Designing a minibinder for a Streptomyces palmae DUF1330 domain-containing protein

Target sequence: MADLPPGAHPRRDRGLRPPGPLRDHPPHHHAPDRRREDLTVMSAYVIAEAELTGDPRVVADYSAKLVSTIEPHGGRYLVRGAPWQVLEGESKAFTGVIEFPTPQAARRWYESPAYQEILPLRARNTRGTIMIFEGVSAP

Starting binder: MEEISIEELIELSKKLLKEIDKLSVDDALKEIKKIFNAYVQNFSHEEDDELEIIFSYSYAVYQVKKSRKKGKSSKKMKKYIKKYLKVLLEKLEQ

The two are predicted to dock like this:
Amino acid sequence: MADLPPGAHPRRDRGLRPPGPLRDHPPHHHAPDRRREDLTVMSAYVIAEAELTGDPRVVADYSAKLVSTIEPHGGRYLVRGAPWQVLEGESKAFTGVIEFPTPQAARRWYESPAYQEILPLRARNTRGTIMIFEGVSAP
Amino acid sequence: MEEISIEELIELSKKLLKEIDKLSVDDALKEIKKIFNAYVQNFSHEEDDELEIIFSYSYAVYQVKKSRKKGKSSKKMKKYIKKYLKVLLEKLEQ
């Protein structure tokens, strides 16, 4: 899962994030954008893609230690492995998806001392991306 | 690759190990991709073992690409492919 080098803290502040389904209102000029702390709670997803550039056993050790770091923040794996099939293009060999209750929970996990302690095992031995996504609203 | 038994995958992997020196690097890469895809589509292991297989495949592909850019020999590049096959066989046969 989280197999990427650490970067600067994610910057999510673009000021243009559309909030909810009522965003279909015509852009009538003065409707405020929804704030990220609105009352609708949406799940968040940490999505990572990685290729191995270093020792696979070190990254496997990281992966074994990773699970205990995500659970205290409400995280759970949804996807952890290789693509079952690549339909178009090229993929990295590993994809991970961890669901969290909120983007803030995912960020707290990433910044947590427990995760930061194991992060170098991944960061020094992989190349790729790790990103936090807000989920879409369930129907 | 169609549905395959674990015994058939082991046999294919062992055969490739024996014959890899007769293949071009590109043909060897094509063969390990087929074997890896067959593994992913047909089997699962305990999470740690499955991840080690995936990671060793990714490392082999990366190291072949890197070695090719550095002008290393076909023998050197195939050594990384053999290493992946040995990891896979170790996990399949335990």
């Amino acid at each position: 899962m989280a197999d990427l080098p650490p970067g600067a803290h994610p910057r999510r502040d673009r000021g243009l994030r559309p909030p909810g389904p009522l965003r279909d209102h015509p852009p009538h000029h003065h409707a405020p954008d929804r704030r990220r702390e609105d009352l609708t709670v949406m799940s968040a997803y940490v999505i990572a893609e990685a290729e191995l550039t270093g020792d696979p056993r070190v990254v496997a050790d990281y992966s074994a230690k990773l699970v205990s770091t995500i659970e205290p923040h409400g995280g759970r794996y949804l996807v952890r492995g290789a693509p079952w099939q690549v339909l178009e293009g090229e993929s990295k060999a590993f994809t991970g998806v961890i669901e969290f209750p909120t983007p803030q929970a995912a960020r707290r996990w990433y910044e947590s001392p427990a995760y930061q302690e194991i992060l170098p095992l991944r960061a020094r031995n992989t190349r790729g991306t790790i990103m936090i996504f807000e989920g879409v609203s369930a129907p | 690759m169609e549905e395959i038994s674990i015994e058939e995958l082991i046999e294919l992997s062992k055969k490739l190990l024996k014959e890899i020196d007769k293949l071009s690097v590109d043909d060897a890469l094509k063969e390990i991709k087929k074997i890896f895809n067959a593994y992913v589509q047909n089997f699962s292991h305990e999470e740690d073992d499955e991840l080690e297989i995936i990671f060793s495949y990714s490392y082999a592909v990366y190291q072949v690409k890197k070695s090719r850019k550095k002008g290393k020999s076909s023998k050197k590049m195939k050594k990384y492919i053999k290493k992946y096959l040995k990891v896979l066989l170790e996990k399949l046969e335990q």

All structures and binding effects described here are computed predictions, not measurements.

What does E52→K + Y62→E do to the starting binder? The pair is expected to reduce affinity. Reversing the charge at binder position 52 removes a salt bridge to target R57. E62 gains one to target R127 but gives up the tyrosine's packing against target L52 and T53. Either change could be responsible, and the starting design remains the current lead.

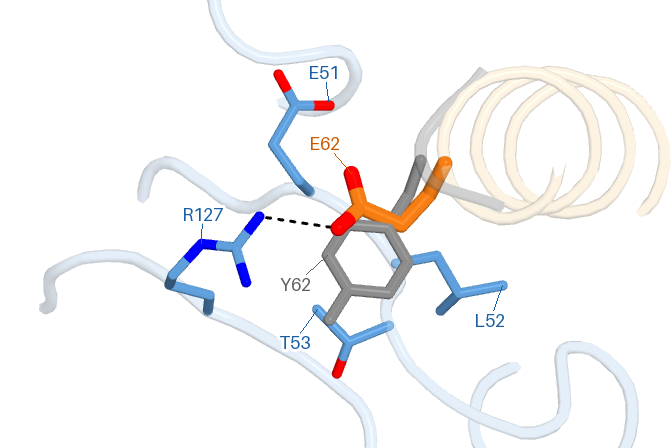
Y62→E is shown near target E51, L52, T53 and R127, with the old side chain gray, the new one orange and target residues blue. The close-ups each come from a single predicted structure, whose polar contacts are dashed; the text counts only contacts that most of the models share.

How does E47→G + F55→D + Y57→F + E90→F fare? This variant is predicted to bind far worse, with no reliable placement on the target. Binder F55 lay against target L52, P56, V59, A60 and F94, a nonpolar patch that probably disfavors charged aspartate. Glycine also cannot reproduce E47's salt bridge to target R80.

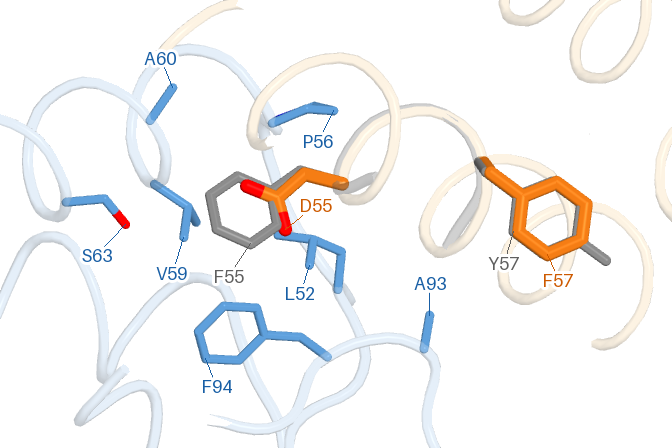
F55→D + Y57→F is overlaid on the earlier pose near target L52, V59, A93 and F94.

What follows from E47→L + S58→T? A large drop in affinity is expected. Leucine only grazes target R80, the glutamate's former partner. S58, in the binder's third helix, hydrogen-bonded to the backbone of target L52, whereas threonine rests against target A93. Its extra methyl group may disturb a close fit.

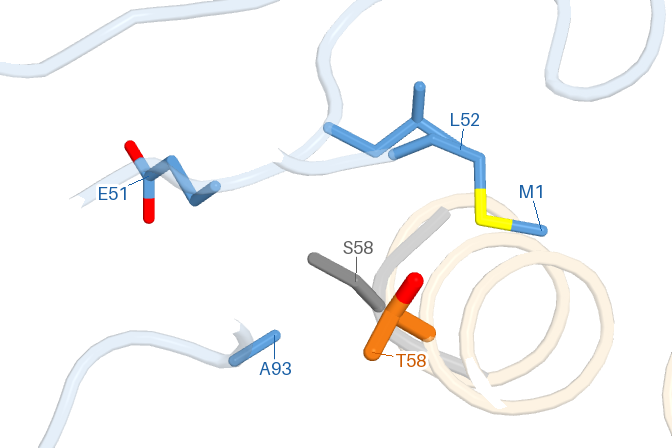
S58→T appears beside target L52 and A93.

How does V40→S + L51→E + S56→Q + Y59→L compare with the current lead? It is predicted to diminish binding sharply and gives no dependable pose. Binder V40 contacted target A82, L51 met target R80 and F94, and Y59 covered target T53, G54 and P56. Making two of these polar and removing the third's ring plausibly costs packing.

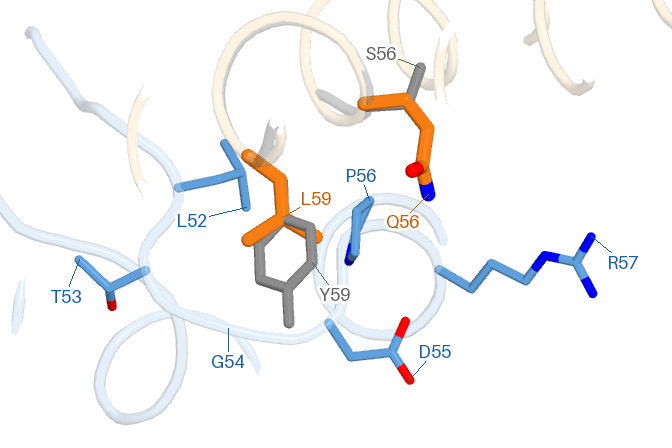
Y59→L + S56→Q is superimposed on the earlier pose beside target T53, G54 and P56.

What happens with M1→F + L29→E + F55→Y + S56→A? The variant is predicted to bind better and becomes the current lead, with all four changes carried forward. Y55 keeps most of phenylalanine's nonpolar contacts and adds hydrogen bonds to target S63 and the backbone of target M1, suggesting that a hydroxyl suits the patch's polar edge. Binder F1 settles against target W84, A56 only brushes target P56, and E29 makes no lasting contact. No single change can be given the credit.

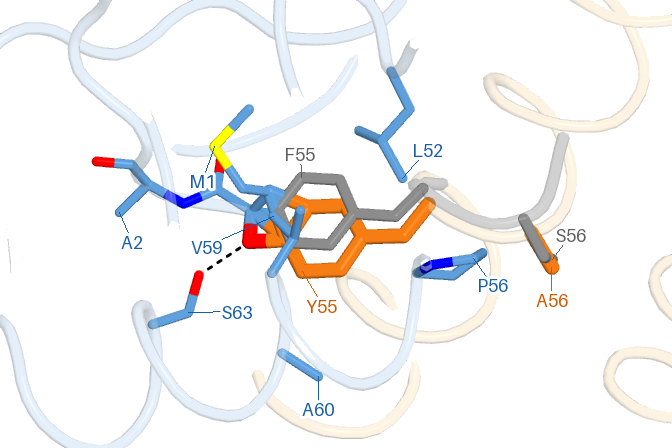
F55→Y + S56→A is drawn with target M1, P56, V59 and S63.

How does the new lead respond to F1→D + L51→Y + I54→A + Y55→A? Affinity is expected to fall steeply, and the binder's position becomes uncertain. Alanine is probably too small to replace either Y55 on its patch or I54 against target G81, A82 and A93.

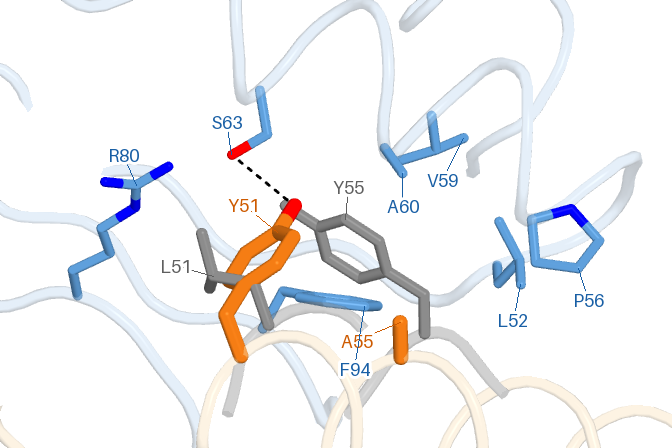
Y55→A + L51→Y is shown with target V59, S63, R80 and F94.

What is the effect of F36→Y + Q41→E + E47→Q + S58→E? These changes are predicted to diminish binding greatly. Y36 still meets target A82, and E47 had already lost its contact in the current lead. Likelier causes are the two lost hydrogen bonds, from Q41 to the backbone of target W84 and from S58 to that of target L52. Unlike glutamine and serine, charged glutamate has no side-chain hydrogen-bond donor.

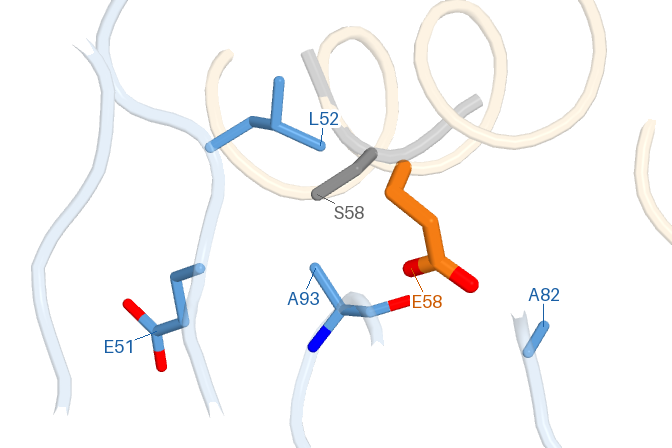
S58→E is pictured near target L52, A82 and A93.

What about F1→W + S58→R? The pair is predicted to bind much worse, and no trustworthy complex emerges. Arginine may be too long for serine's place beside target L52, though a larger ring could also upset F1's contact with target W84.

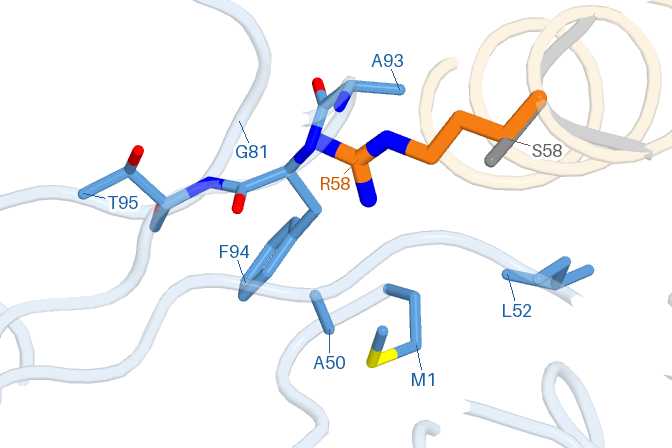
S58→R is laid onto the earlier pose among target L52, G81, A93 and F94.

Where does D21→E + Y55→F + Y59→R + S67→N leave the design? It is expected to reduce affinity substantially. Binder positions 21 and 67 make no stable contact. F55 stays on the nonpolar patch but lacks tyrosine's hydrogen bonds. R59 bonds to the backbone of target G54 while losing touch with target T53, so the new bond apparently cannot make up for the losses.

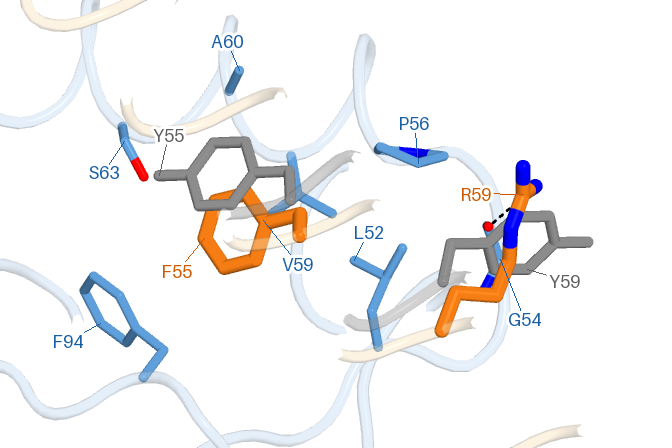
Y55→F + Y59→R appears with target L52, G54, P56 and S63.

How does E3→I + F36→H + Y55→F + Y59→R perform? It too is predicted to bind far worse, this time without a credible pose. The same two tyrosines are gone, and a more polar histidine replaces the F36 ring that touched target A82. The repeat casts suspicion on the shared changes without separating them.

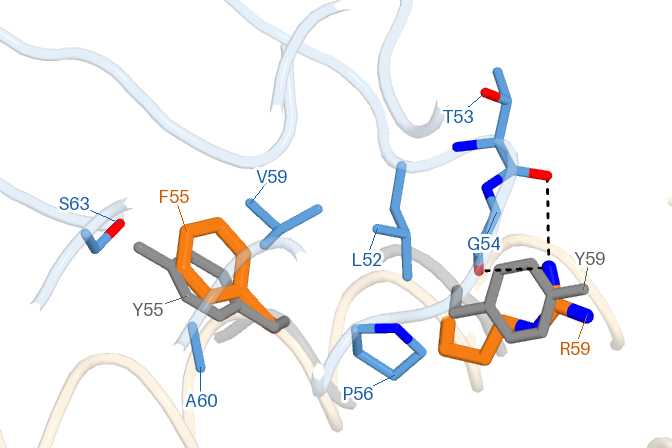
Y55→F + Y59→R is shown beside target T53, G54, P56 and S63.

What comes of E50→R + S58→Q? A large reduction in affinity is expected. Binder E50 only skimmed target G81 and A82, and arginine finds no steady partner. Q58 trades serine's backbone hydrogen bond at target L52 for one at target A93, while binder I54 loses its contact with that alanine. The longer side chain may be displacing its neighbor.

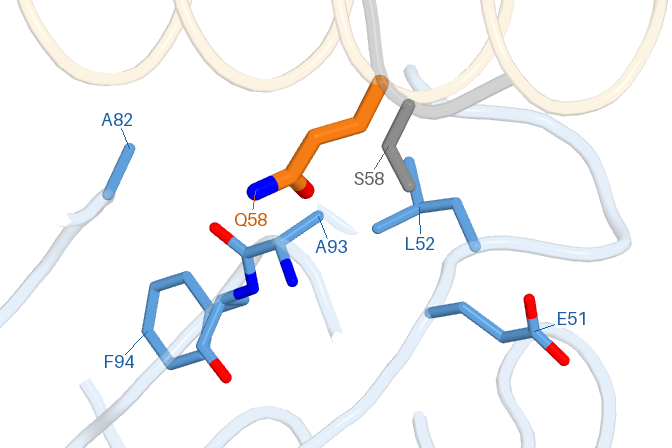
S58→Q is drawn near target L52, A93 and F94.

How does E47→W + L51→Y + I54→F + Y55→I turn out? The combination is predicted to diminish binding severely and leaves the pose unresolved. It puts rings at two aliphatic contact positions and removes the ring at binder position 55. The side chains remain largely hydrophobic, so shape probably matters too.

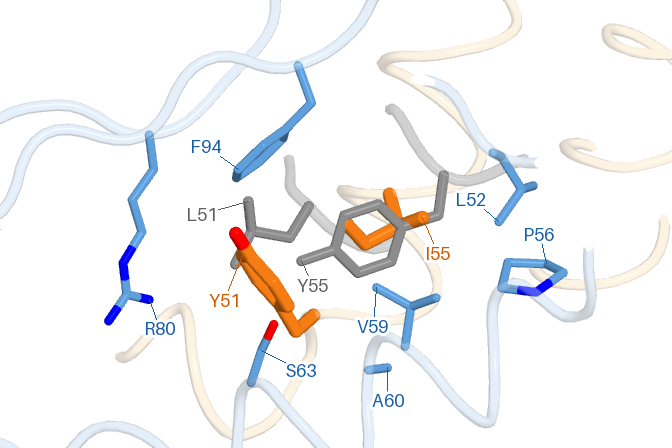
Y55→I + L51→Y is pictured with target V59, S63, R80 and F94.

What does Q41→N + L51→I + I54→V + Y59→M do? This variant is predicted to bind much worse and cannot be placed with confidence. Asparagine and valine are each a carbon shorter than the originals and may fall short of target W84 and A93, respectively. Altered branching at binder position 51 and the lost ring at 59 could add to the cost.

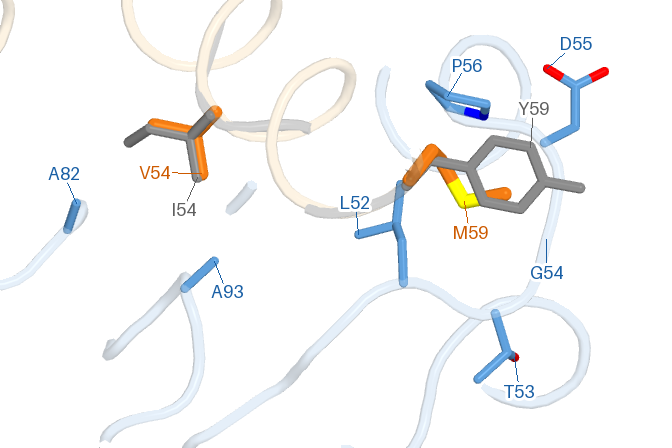
I54→V + Y59→M is overlaid on the earlier pose near target T53, P56, A82 and A93.

How does E47→F + A56→S affect the current lead? It is expected to reduce affinity greatly. From its loop, F47 gains contacts with target R80, G81 and F94, but binder L51 loses target R80 and binder I54 loses target A93. S56 gives up a marginal touch on target P56. The ring may compete with existing packing, although the contacts do not explain so large a drop.

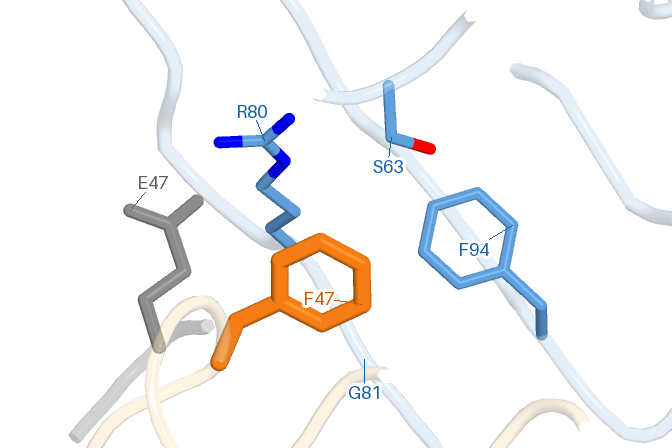
E47→F appears beside target R80, G81 and F94.

What results from Q41→E + E50→K + L51→F + Y55→L? Binding is predicted to diminish sharply. E41 loses the hydrogen bond to target W84, and F51 touches target S63 instead of F94. L55 covers the nonpolar patch but cannot hydrogen-bond to target S63, hinting that coverage alone is not enough.

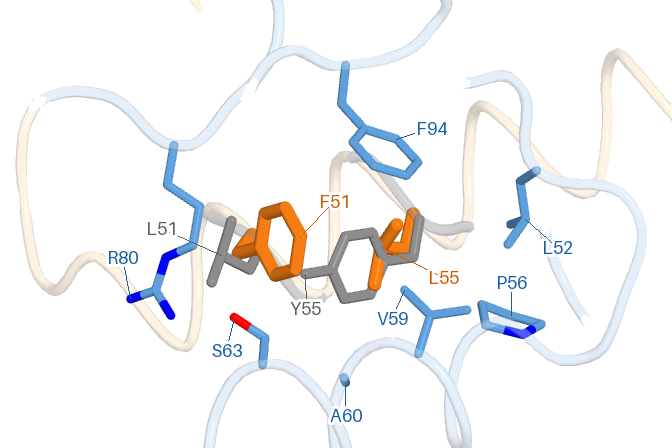
Y55→L + L51→F is shown among target V59, S63, R80 and F94.

How does V40→R + Q41→F + I54→F + S58→Y fare? It is predicted to bind far worse, in a shifted pose. R40 takes over hydrogen bonding to the backbone of target W84, but F41 disengages, F54 hardly reaches target G81 and A82, and Y58 loses the bond to target L52. The added bulk probably keeps the helices from seating as before.

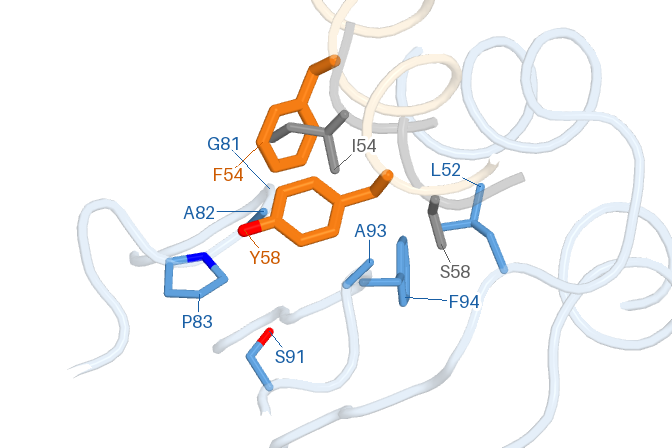
S58→Y + I54→F is drawn with target L52, G81, A82 and A93.

What happens with E47→I + E52→L? The pair is expected to enhance affinity, and both changes are kept. Neither glutamate held a steady contact in the current lead. I47 still has none, but binder L52 now lies against target P56, R57 and A60, and binder V40 moves from target W84 to A82. Leucine plausibly extends the nonpolar contact along the target helix, though it is not tested alone.

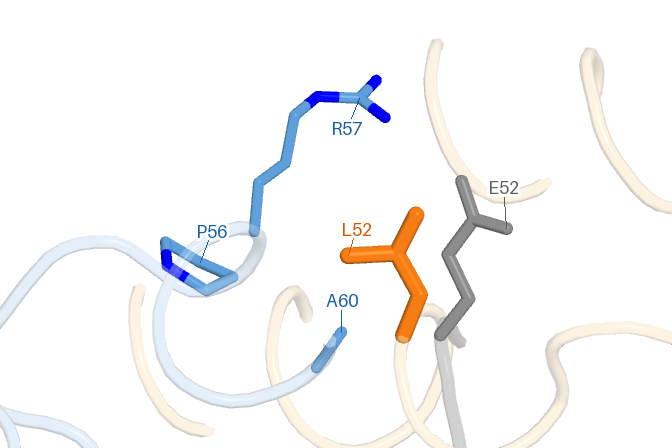
E52→L is shown beside target P56, R57 and A60.

This variant is the best overall. It carries M1→F + L29→E + E47→I + E52→L + F55→Y + S56→A and is predicted to bind far better than the starting design, with a confidently modelled interface.

Final binder: FEEISIEELIELSKKLLKEIDKLSVDDAEKEIKKIFNAYVQNFSHEIDDELLIIYAYSYAVYQVKKSRKKGKSSKKMKKYIKKYLKVLLEKLEQ

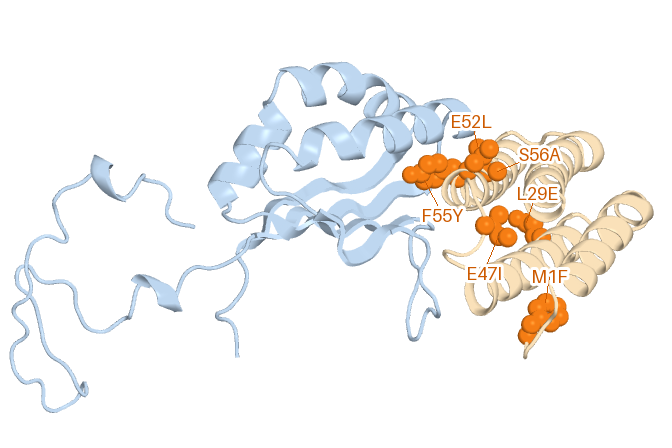
The whole final complex shows the target in pale blue and the binder in pale orange, with side chains that differ from the start as orange spheres.

For this target, the predictions favor an interface carried by the binder's third helix. They favor leucine at 51 against target R80 and F94, leucine at 52 along the target helix, and isoleucine at 54 over target G81, A82 and A93. Tyrosine at 55 fills the nonpolar patch and hydrogen-bonds to target S63, a small serine at 58 bonds to the backbone of target L52, and tyrosines at 59 and 62 cover target L52 and T53. From the second helix, F36 and V40 meet target A82 while Q41 bonds to the backbone of target W84. Binder E90 adds a salt bridge to target R57.

The predictions disfavor enlarging binder S58, replacing Q41, reshaping L51 or I54, removing the tyrosines at 55 and 59, and placing a ring at 47. Each of those changes comes bundled with others, so these cautions rest on recurring patterns rather than isolated effects.